# Side-chain changes in a minibinder for a DUF4087 domain-containing protein

Target, a DUF4087 domain-containing protein from Alphaproteobacteria: MKGALLAMAVGLLAATSAGAAENRCGWYVNPTPGNWYLTDRDGDWWMRSQGGMEAEGFDNAPAFDEKQYVKLQPNGYGYGCACLSVDTDAANGNITRIYSGKILPLSRCRNDKALKKPE

Starting minibinder, 91 residues: QVLKIDKSKPKQVLSREEFQQNVKFDAKLQEMLYKKKLIAESSDKKLIAKLKKEIAEERAELLKEMAKYLKANPKIAVNFADLYERVQAVQ

Structure prediction before any mutation:
Amino acid sequence: MKGALLAMAVGLLAATSAGAAENRCGWYVNPTPGNWYLTDRDGDWWMRSQGGMEAEGFDNAPAFDEKQYVKLQPNGYGYGCACLSVDTDAANGNITRIYSGKILPLSRCRNDKALKKPE
Amino acid sequence: QVLKIDKSKPKQVLSREEFQQNVKFDAKLQEMLYKKKLIAESSDKKLIAKLKKEIAEERAELLKEMAKYLKANPKIAVNFADLYERVQAVQ
């Protein structure tokens, strides 16, 4: 029996990570207490608000890397660059679930001309 | 002039624009709270008086802006109620 069994086993491992969610990359923003959003090429995607909306699995969102972080407020709120694995409600621009995420170098977002900088 | 918000209404799923407006209002609140922190840490009477005046003016303007926005958007006013109360409490 050929290498098909080995390829199928490797394929199963890859499939479990690739098919779970939307991969969205952009500015990952915590501009004020309790408010979180991602800005990608499609616009702003809200993950948490003081109004009580919170994406399922918000605790899976990545922690900021202080070397890859820009302050918006003197008291420490700001943004970084990230890719997130998510589910969305496109009609409202909400992230409904966060599976995982990864902080990227700021240059990845700065060099992407399709992205609006956070205000 | 004080907007009354019915907090018994269910919170809504906000649009992108409505979330962004919430952040804009909250950022103005955070600037005033930072100025209050500077006042608490200072013994410079001229700086304290200047910052108190700025906070009073900014609070009044923010309450006016919020009331205008929320009167125009009554369905989502409940989502802003806690923020509005926090702005009112700045003194």

The site ran across target strands bearing Asp44, Trp46 and Ser49 and the surrounding loops, including Pro31 to Asn35, Gln50, Gly51 and Pro74. The binder lay against it mainly through helix 1, with additional contacts from the preceding loop and helix 3. Each trial altered the best design so far, called the parent sequence. All structures and binding effects here are model predictions, not experimental findings.

## Trial 1: R16E/D26F

With R16E/D26F, the complex was predicted to weaken greatly. In helix 1 of the parent, Arg16 hydrogen-bonded to the backbone of target Asp44, and Asp26 to target Thr32 and Gln50. The variant could not be placed reliably. Reversing a charge near an acid and putting a ring among polar partners were both plausible causes.

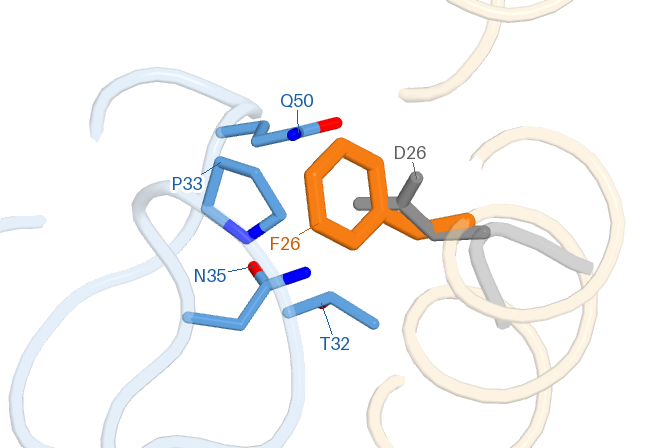
D26F laid onto the parent's pose near target Thr32, Asn35 and Gln50, with the old side chain gray, the new one orange and target residues blue. Dashes in these pictures mark polar contacts in a single prediction; the text goes by what most predictions agree on, which may be fewer bonds.

## Trial 2: Q20K/E31L

Built from the parent sequence, Q20K/E31L was predicted to be the stronger binder. In helix 1, Gln20 had rested on target Trp46, whereas Lys20 formed a salt bridge with target Asp44. Binder residue 31 stayed peripheral, grazing target Gln73 as glutamate and Pro74 as leucine. Binder Tyr34 gained contact with target Asn75, while binder Asn22 lost its hydrogen bond to target Asn35. Charge pairing was a likely contributor, though neither change was tested alone. Both were carried forward.

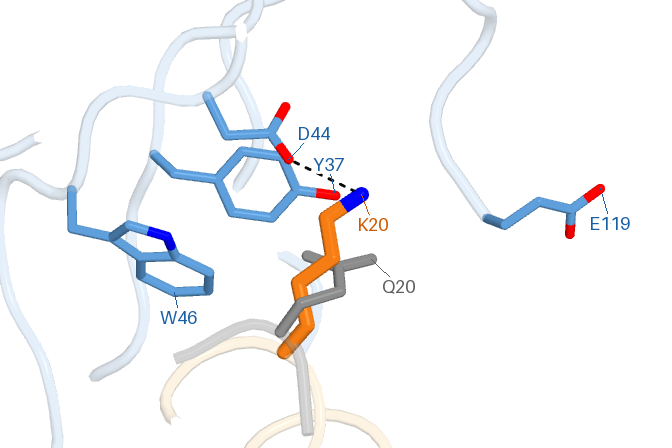
Q20K with target Tyr37, Asp44 and Trp46.

## Trial 3: A27V

A27V gave a better binder in the prediction. Ala27, in helix 1, had scarcely reached target Thr32 and Gln73, but valine packed against Thr32, probably filling spare room with its extra methyl groups. Binder Leu31 also settled onto target Pro74, and Asn79 in helix 3 gained a hydrogen bond to the backbone of target Gly51. The change was kept.

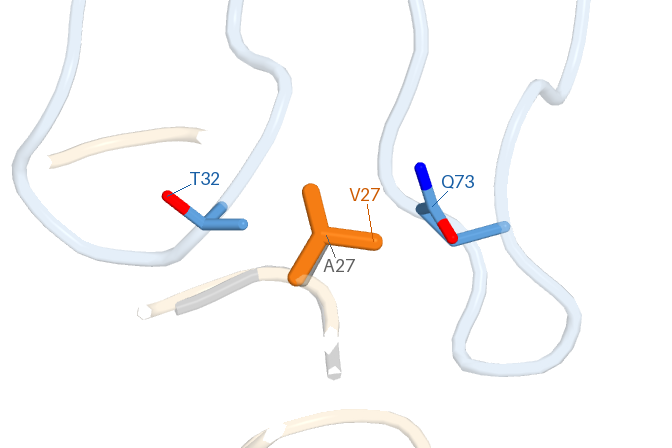
A27V with target Thr32 and Gln73.

## Trial 4: K11E/L83A

In the model, K11E/L83A appeared to leave the binder much worse at binding, with no dependable pose. In the parent, the binder's loop residue Lys11 only skirted target Gln50 to Gly52, and Leu83 in helix 3 only brushed target Gln50. Such light contacts did not explain the loss, and the parent was retained.

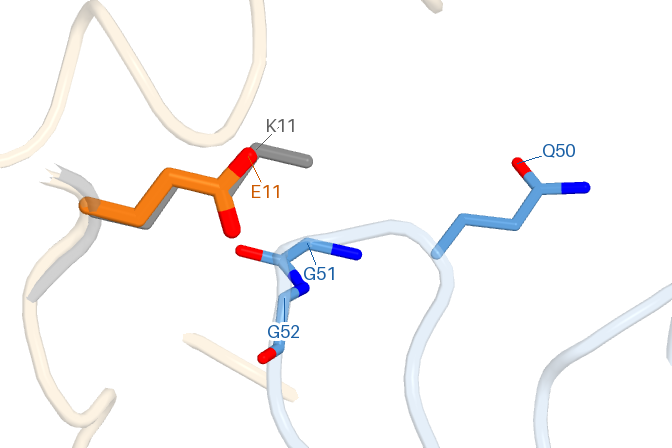
K11E laid onto the parent's pose near target Gln50, Gly51 and Gly52.

## Trial 5: Q30I

The Q30I variant was expected to bind less tightly than the parent and was set aside. Like glutamine, isoleucine at this helix 1 position packed on target Thr32 and Pro33. Elsewhere, the hydrogen bond to target Asn35 passed from binder Asp26 to Asn22, and binder Asn79 lost its bond to target Gly51. The branched side chain may have shifted the binder's seating.

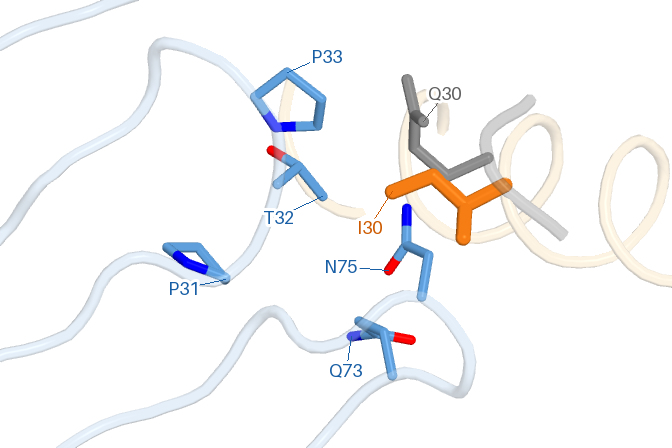
Q30I with target Thr32, Pro33, Gln73 and Asn75.

## Trial 6: L14Y/F19V

There was reason to expect that L14Y/F19V made binding much weaker. The binder's loop residue Leu14 had lain at the fringe of target Asn92 and Asn94; tyrosine instead packed on target Ser49 and Gly52 and hydrogen-bonded to the Gln50 backbone. In helix 1, Phe19 had covered target Trp46, Ser49 and Met53, but valine reached only Trp46. Binder Asp26 and Asn79 lost hydrogen bonds to target Asn35 and Gly51, respectively. Either change could have been responsible, and neither was kept.

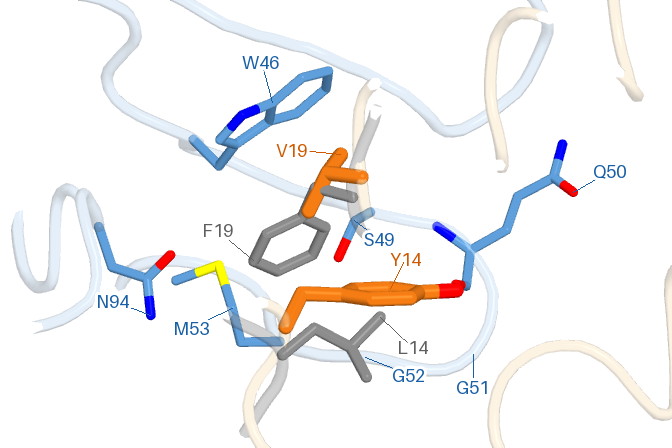
L14Y/F19V with target Trp46, Ser49, Gln50, Gly52 and Met53.

## Trial 7: F19K

Owing to F19K, the modelled complex strengthened greatly. Lysine gave up phenylalanine's contact with target Met53 but still packed on Trp46 and Ser49, adding hydrogen bonds to target Asn94 and the Asn92 backbone. The gain came although binder Asp26 and Arg86 lost bonds to target Asn35 and Gln50, respectively. A slimmer, more flexible side chain may have suited this partly polar spot better than a rigid ring. The variant became the parent sequence.

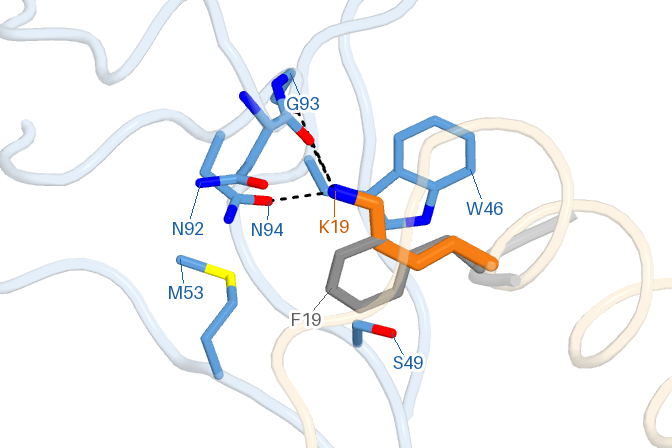
F19K with target Trp46, Ser49, Met53, Asn92 and Asn94.

## Trial 8: N22I

The N22I variant was computed to be a stronger binder than its parent. Asn22, in helix 1, had made only glancing contact with target Asn35 and Gln50. Isoleucine packed on Gln50, and binder Asp26 gained a hydrogen bond to that same residue. A compact nonpolar neighbor may have held the glutamine in position for bonding. The change was carried forward.

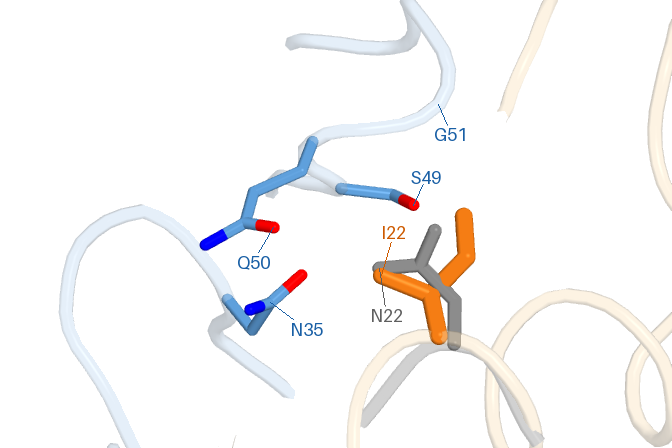
N22I with target Asn35, Ser49 and Gln50.

## Trial 9: V23P/L83R

V23P/L83R gave a far worse predicted binder, for which no reliable pose emerged. Binder Val23 had nestled among target Pro31, Asn35 and Trp46, while binder Leu83 lay at the edge of target Gln50. Proline lacks the amide hydrogen that a helix needs and may have distorted helix 1, although the arginine could not be ruled out. Both were discarded.

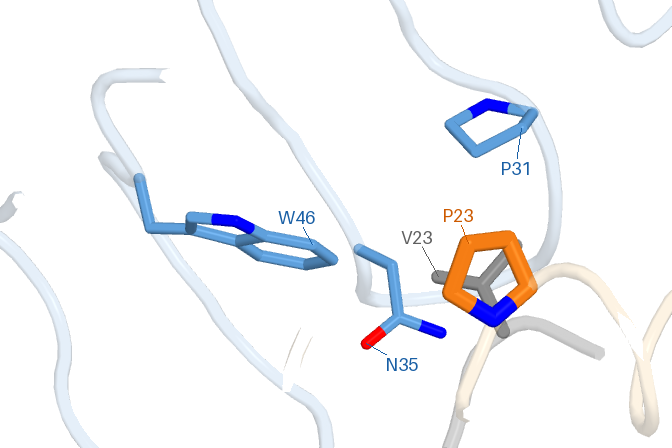
V23P with target Pro31, Asn35 and Trp46.

## Trial 10: K19M

In the model, K19M left the binder about as good at binding as before, and lysine stayed. Methionine preserved the packing on target Trp46 and Ser49 without the hydrogen bonds to Asn92 and Asn94. Binder Gln30 and Arg86 gained bonds to target Asn75 and Gln50, respectively, while binder Arg16 lost one to the target's Ala90 backbone. Lysine's charge and hydrogen bonds thus seemed dispensable.

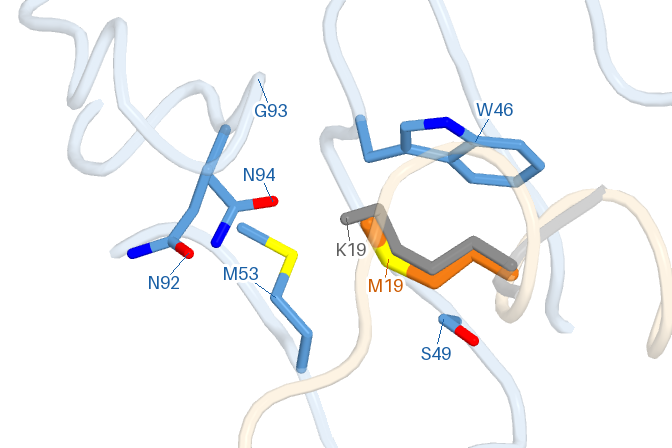
K19M with target Trp46, Ser49, Asn92 and Asn94.

## Trial 11: Q30I/N79L

The Q30I/N79L variant was predicted to bind far less tightly and was dropped. Binder Ile30 kept contact with target Thr32 but exchanged Pro33 for Gln73 and Pro74. Binder Leu79 packed on target Gly51, unable to donate asparagine's hydrogen bond. Binder Lys20 also lost its packing on target Tyr37 and Trp46, and Asp26 its bond to target Gln50. Q30I had been unfavorable alone in an earlier parent, so leucine's share was uncertain.

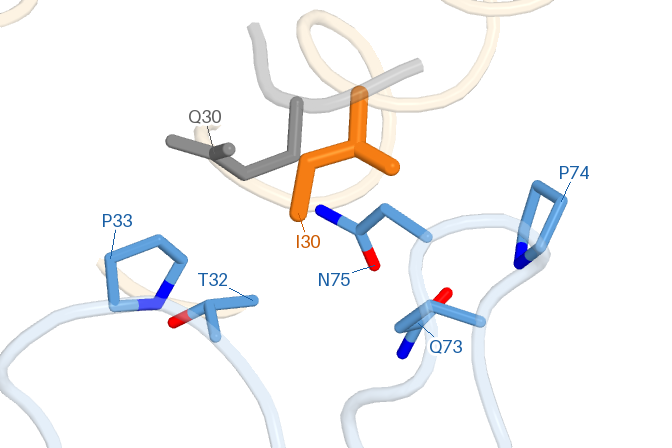
Q30I with target Thr32, Pro33, Gln73 and Pro74.

## Trial 12: R86S

R86S was expected to make binding neither stronger nor weaker. Arg86, in helix 3, only grazed target Gln50 in the parent, and serine made no lasting contact with the target. There was apparently little to lose, and the parent sequence stood.

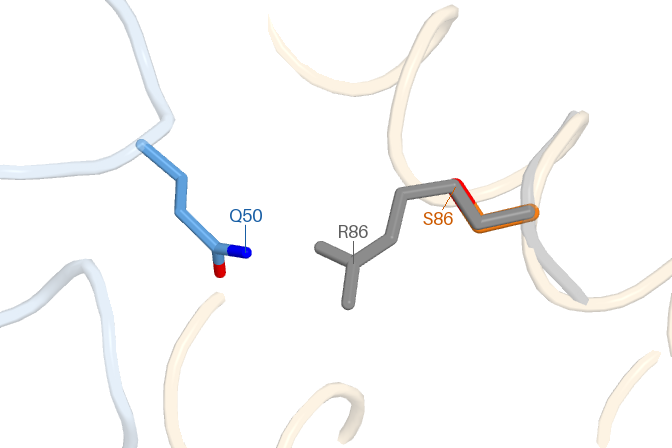
R86S with target Gln50.

## Trial 13: N79W

Owing to N79W, the predicted complex weakened sharply. Tryptophan lay against target Gly51 without the backbone hydrogen bond that asparagine had made. Binder Lys20 gained packing on target Asp44, while Lys19 lost contact with target Ser49. As with leucine, packing seemed a poor substitute for a small polar group facing the target's backbone. Asn79 remained.

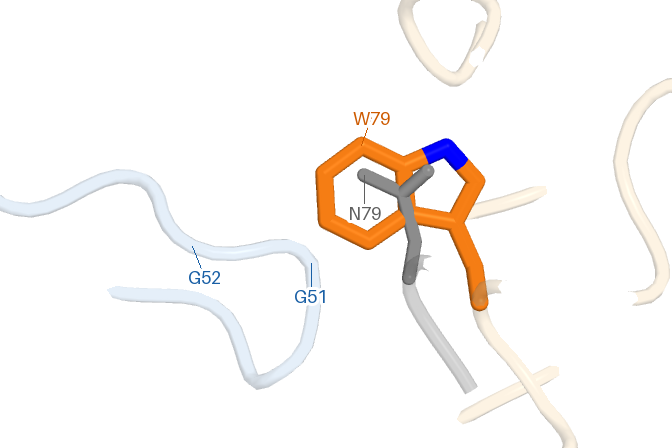
N79W with target Gly51 and Gly52.

## Trial 14: I22F

Built from the same parent, I22F was modelled as much the weaker binder. Phenylalanine still packed on target Gln50, and binder Lys11 gained contact with target Gly51, but binder Asp26 lost its hydrogen bond to Gln50. The ring was perhaps too bulky to support the arrangement that isoleucine allowed. Ile22 was retained.

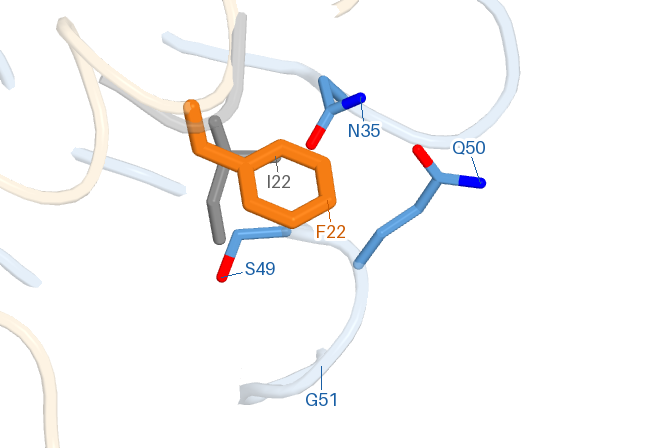
I22F with target Asn35, Gln50 and Gly51.

## Trial 15: R86L

R86L brought essentially no change in predicted binding and was not adopted. Like serine, leucine gave up arginine's faint touch on target Gln50 and found no stable partner. This helix 3 position appeared to matter little to recognition.

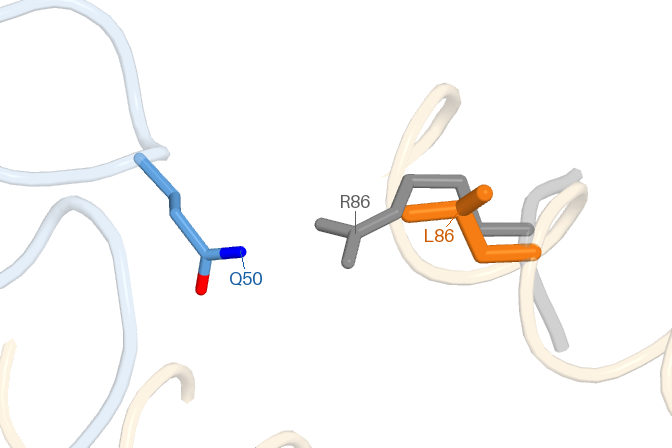
R86L with target Gln50.

## Trial 16: K19N

In the model, K19N appeared to leave the binder no better or worse at binding, so lysine remained. Asparagine packed on target Trp46 and hydrogen-bonded to Ser49, in place of lysine's bonds to Asn92 and Asn94. Binder Arg86 gained a bond to target Gln50, and Arg16 lost its bond to target Ala90. With lysine, methionine and asparagine all comparable, the earlier gain probably owed much to removing phenylalanine while keeping contact with Trp46 and Ser49.

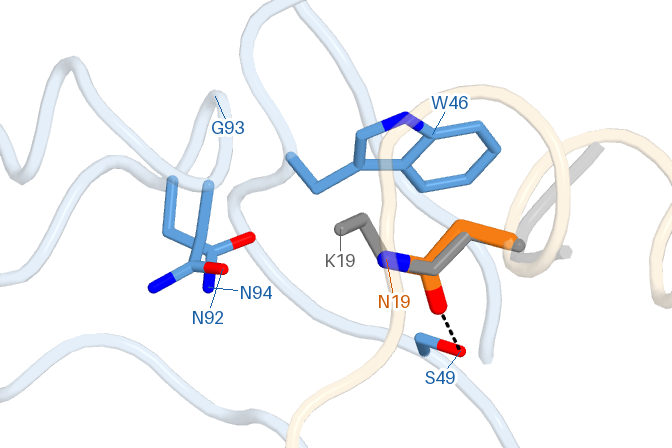
K19N with target Trp46, Ser49, Asn92 and Asn94.

## The final design and what the target favored

The best design came from trial 8 and carried F19K/Q20K/N22I/A27V/E31L. It was predicted to bind far better than the starting design, with a confidently modelled interface.

Final sequence: QVLKIDKSKPKQVLSREEKKQIVKFDVKLQLMLYKKKLIAESSDKKLIAKLKKEIAEERAELLKEMAKYLKANPKIAVNFADLYERVQAVQ

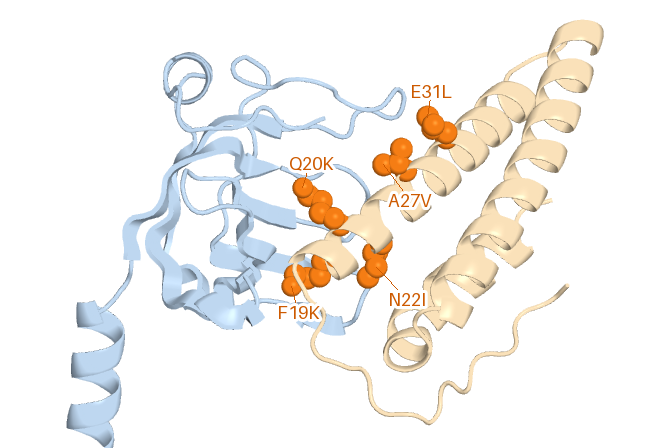
The whole final complex, with the target pale blue, the binder pale orange and side chains that differ from the start as orange spheres.

The predictions favored an interface carried by one face of binder helix 1. At one end, Arg16 bonded to the target's backbone and Lys20 paired with target Asp44, although neither was changed in isolation. Position 19 suited lysine, methionine or asparagine against target Trp46 and Ser49. Compact nonpolar side chains filled the middle, with Ile22 on target Gln50, Val23 on Trp46 and Val27 on Thr32, around an Asp26 that bonded to Thr32 and Gln50. Farther along, binder Gln30, Leu31 and Tyr34 covered the target loops bearing Pro33 and Pro74. In helix 3, position 79 favored a small hydrogen-bond donor for the target's Gly51 backbone, while position 86 was tolerant.

The predictions argued against phenylalanine at binder positions 19 and 22, tryptophan at 79 and isoleucine at 30. Proline within helix 1 and charge reversals at 11 or 16 also warranted caution, though each was seen only alongside another change.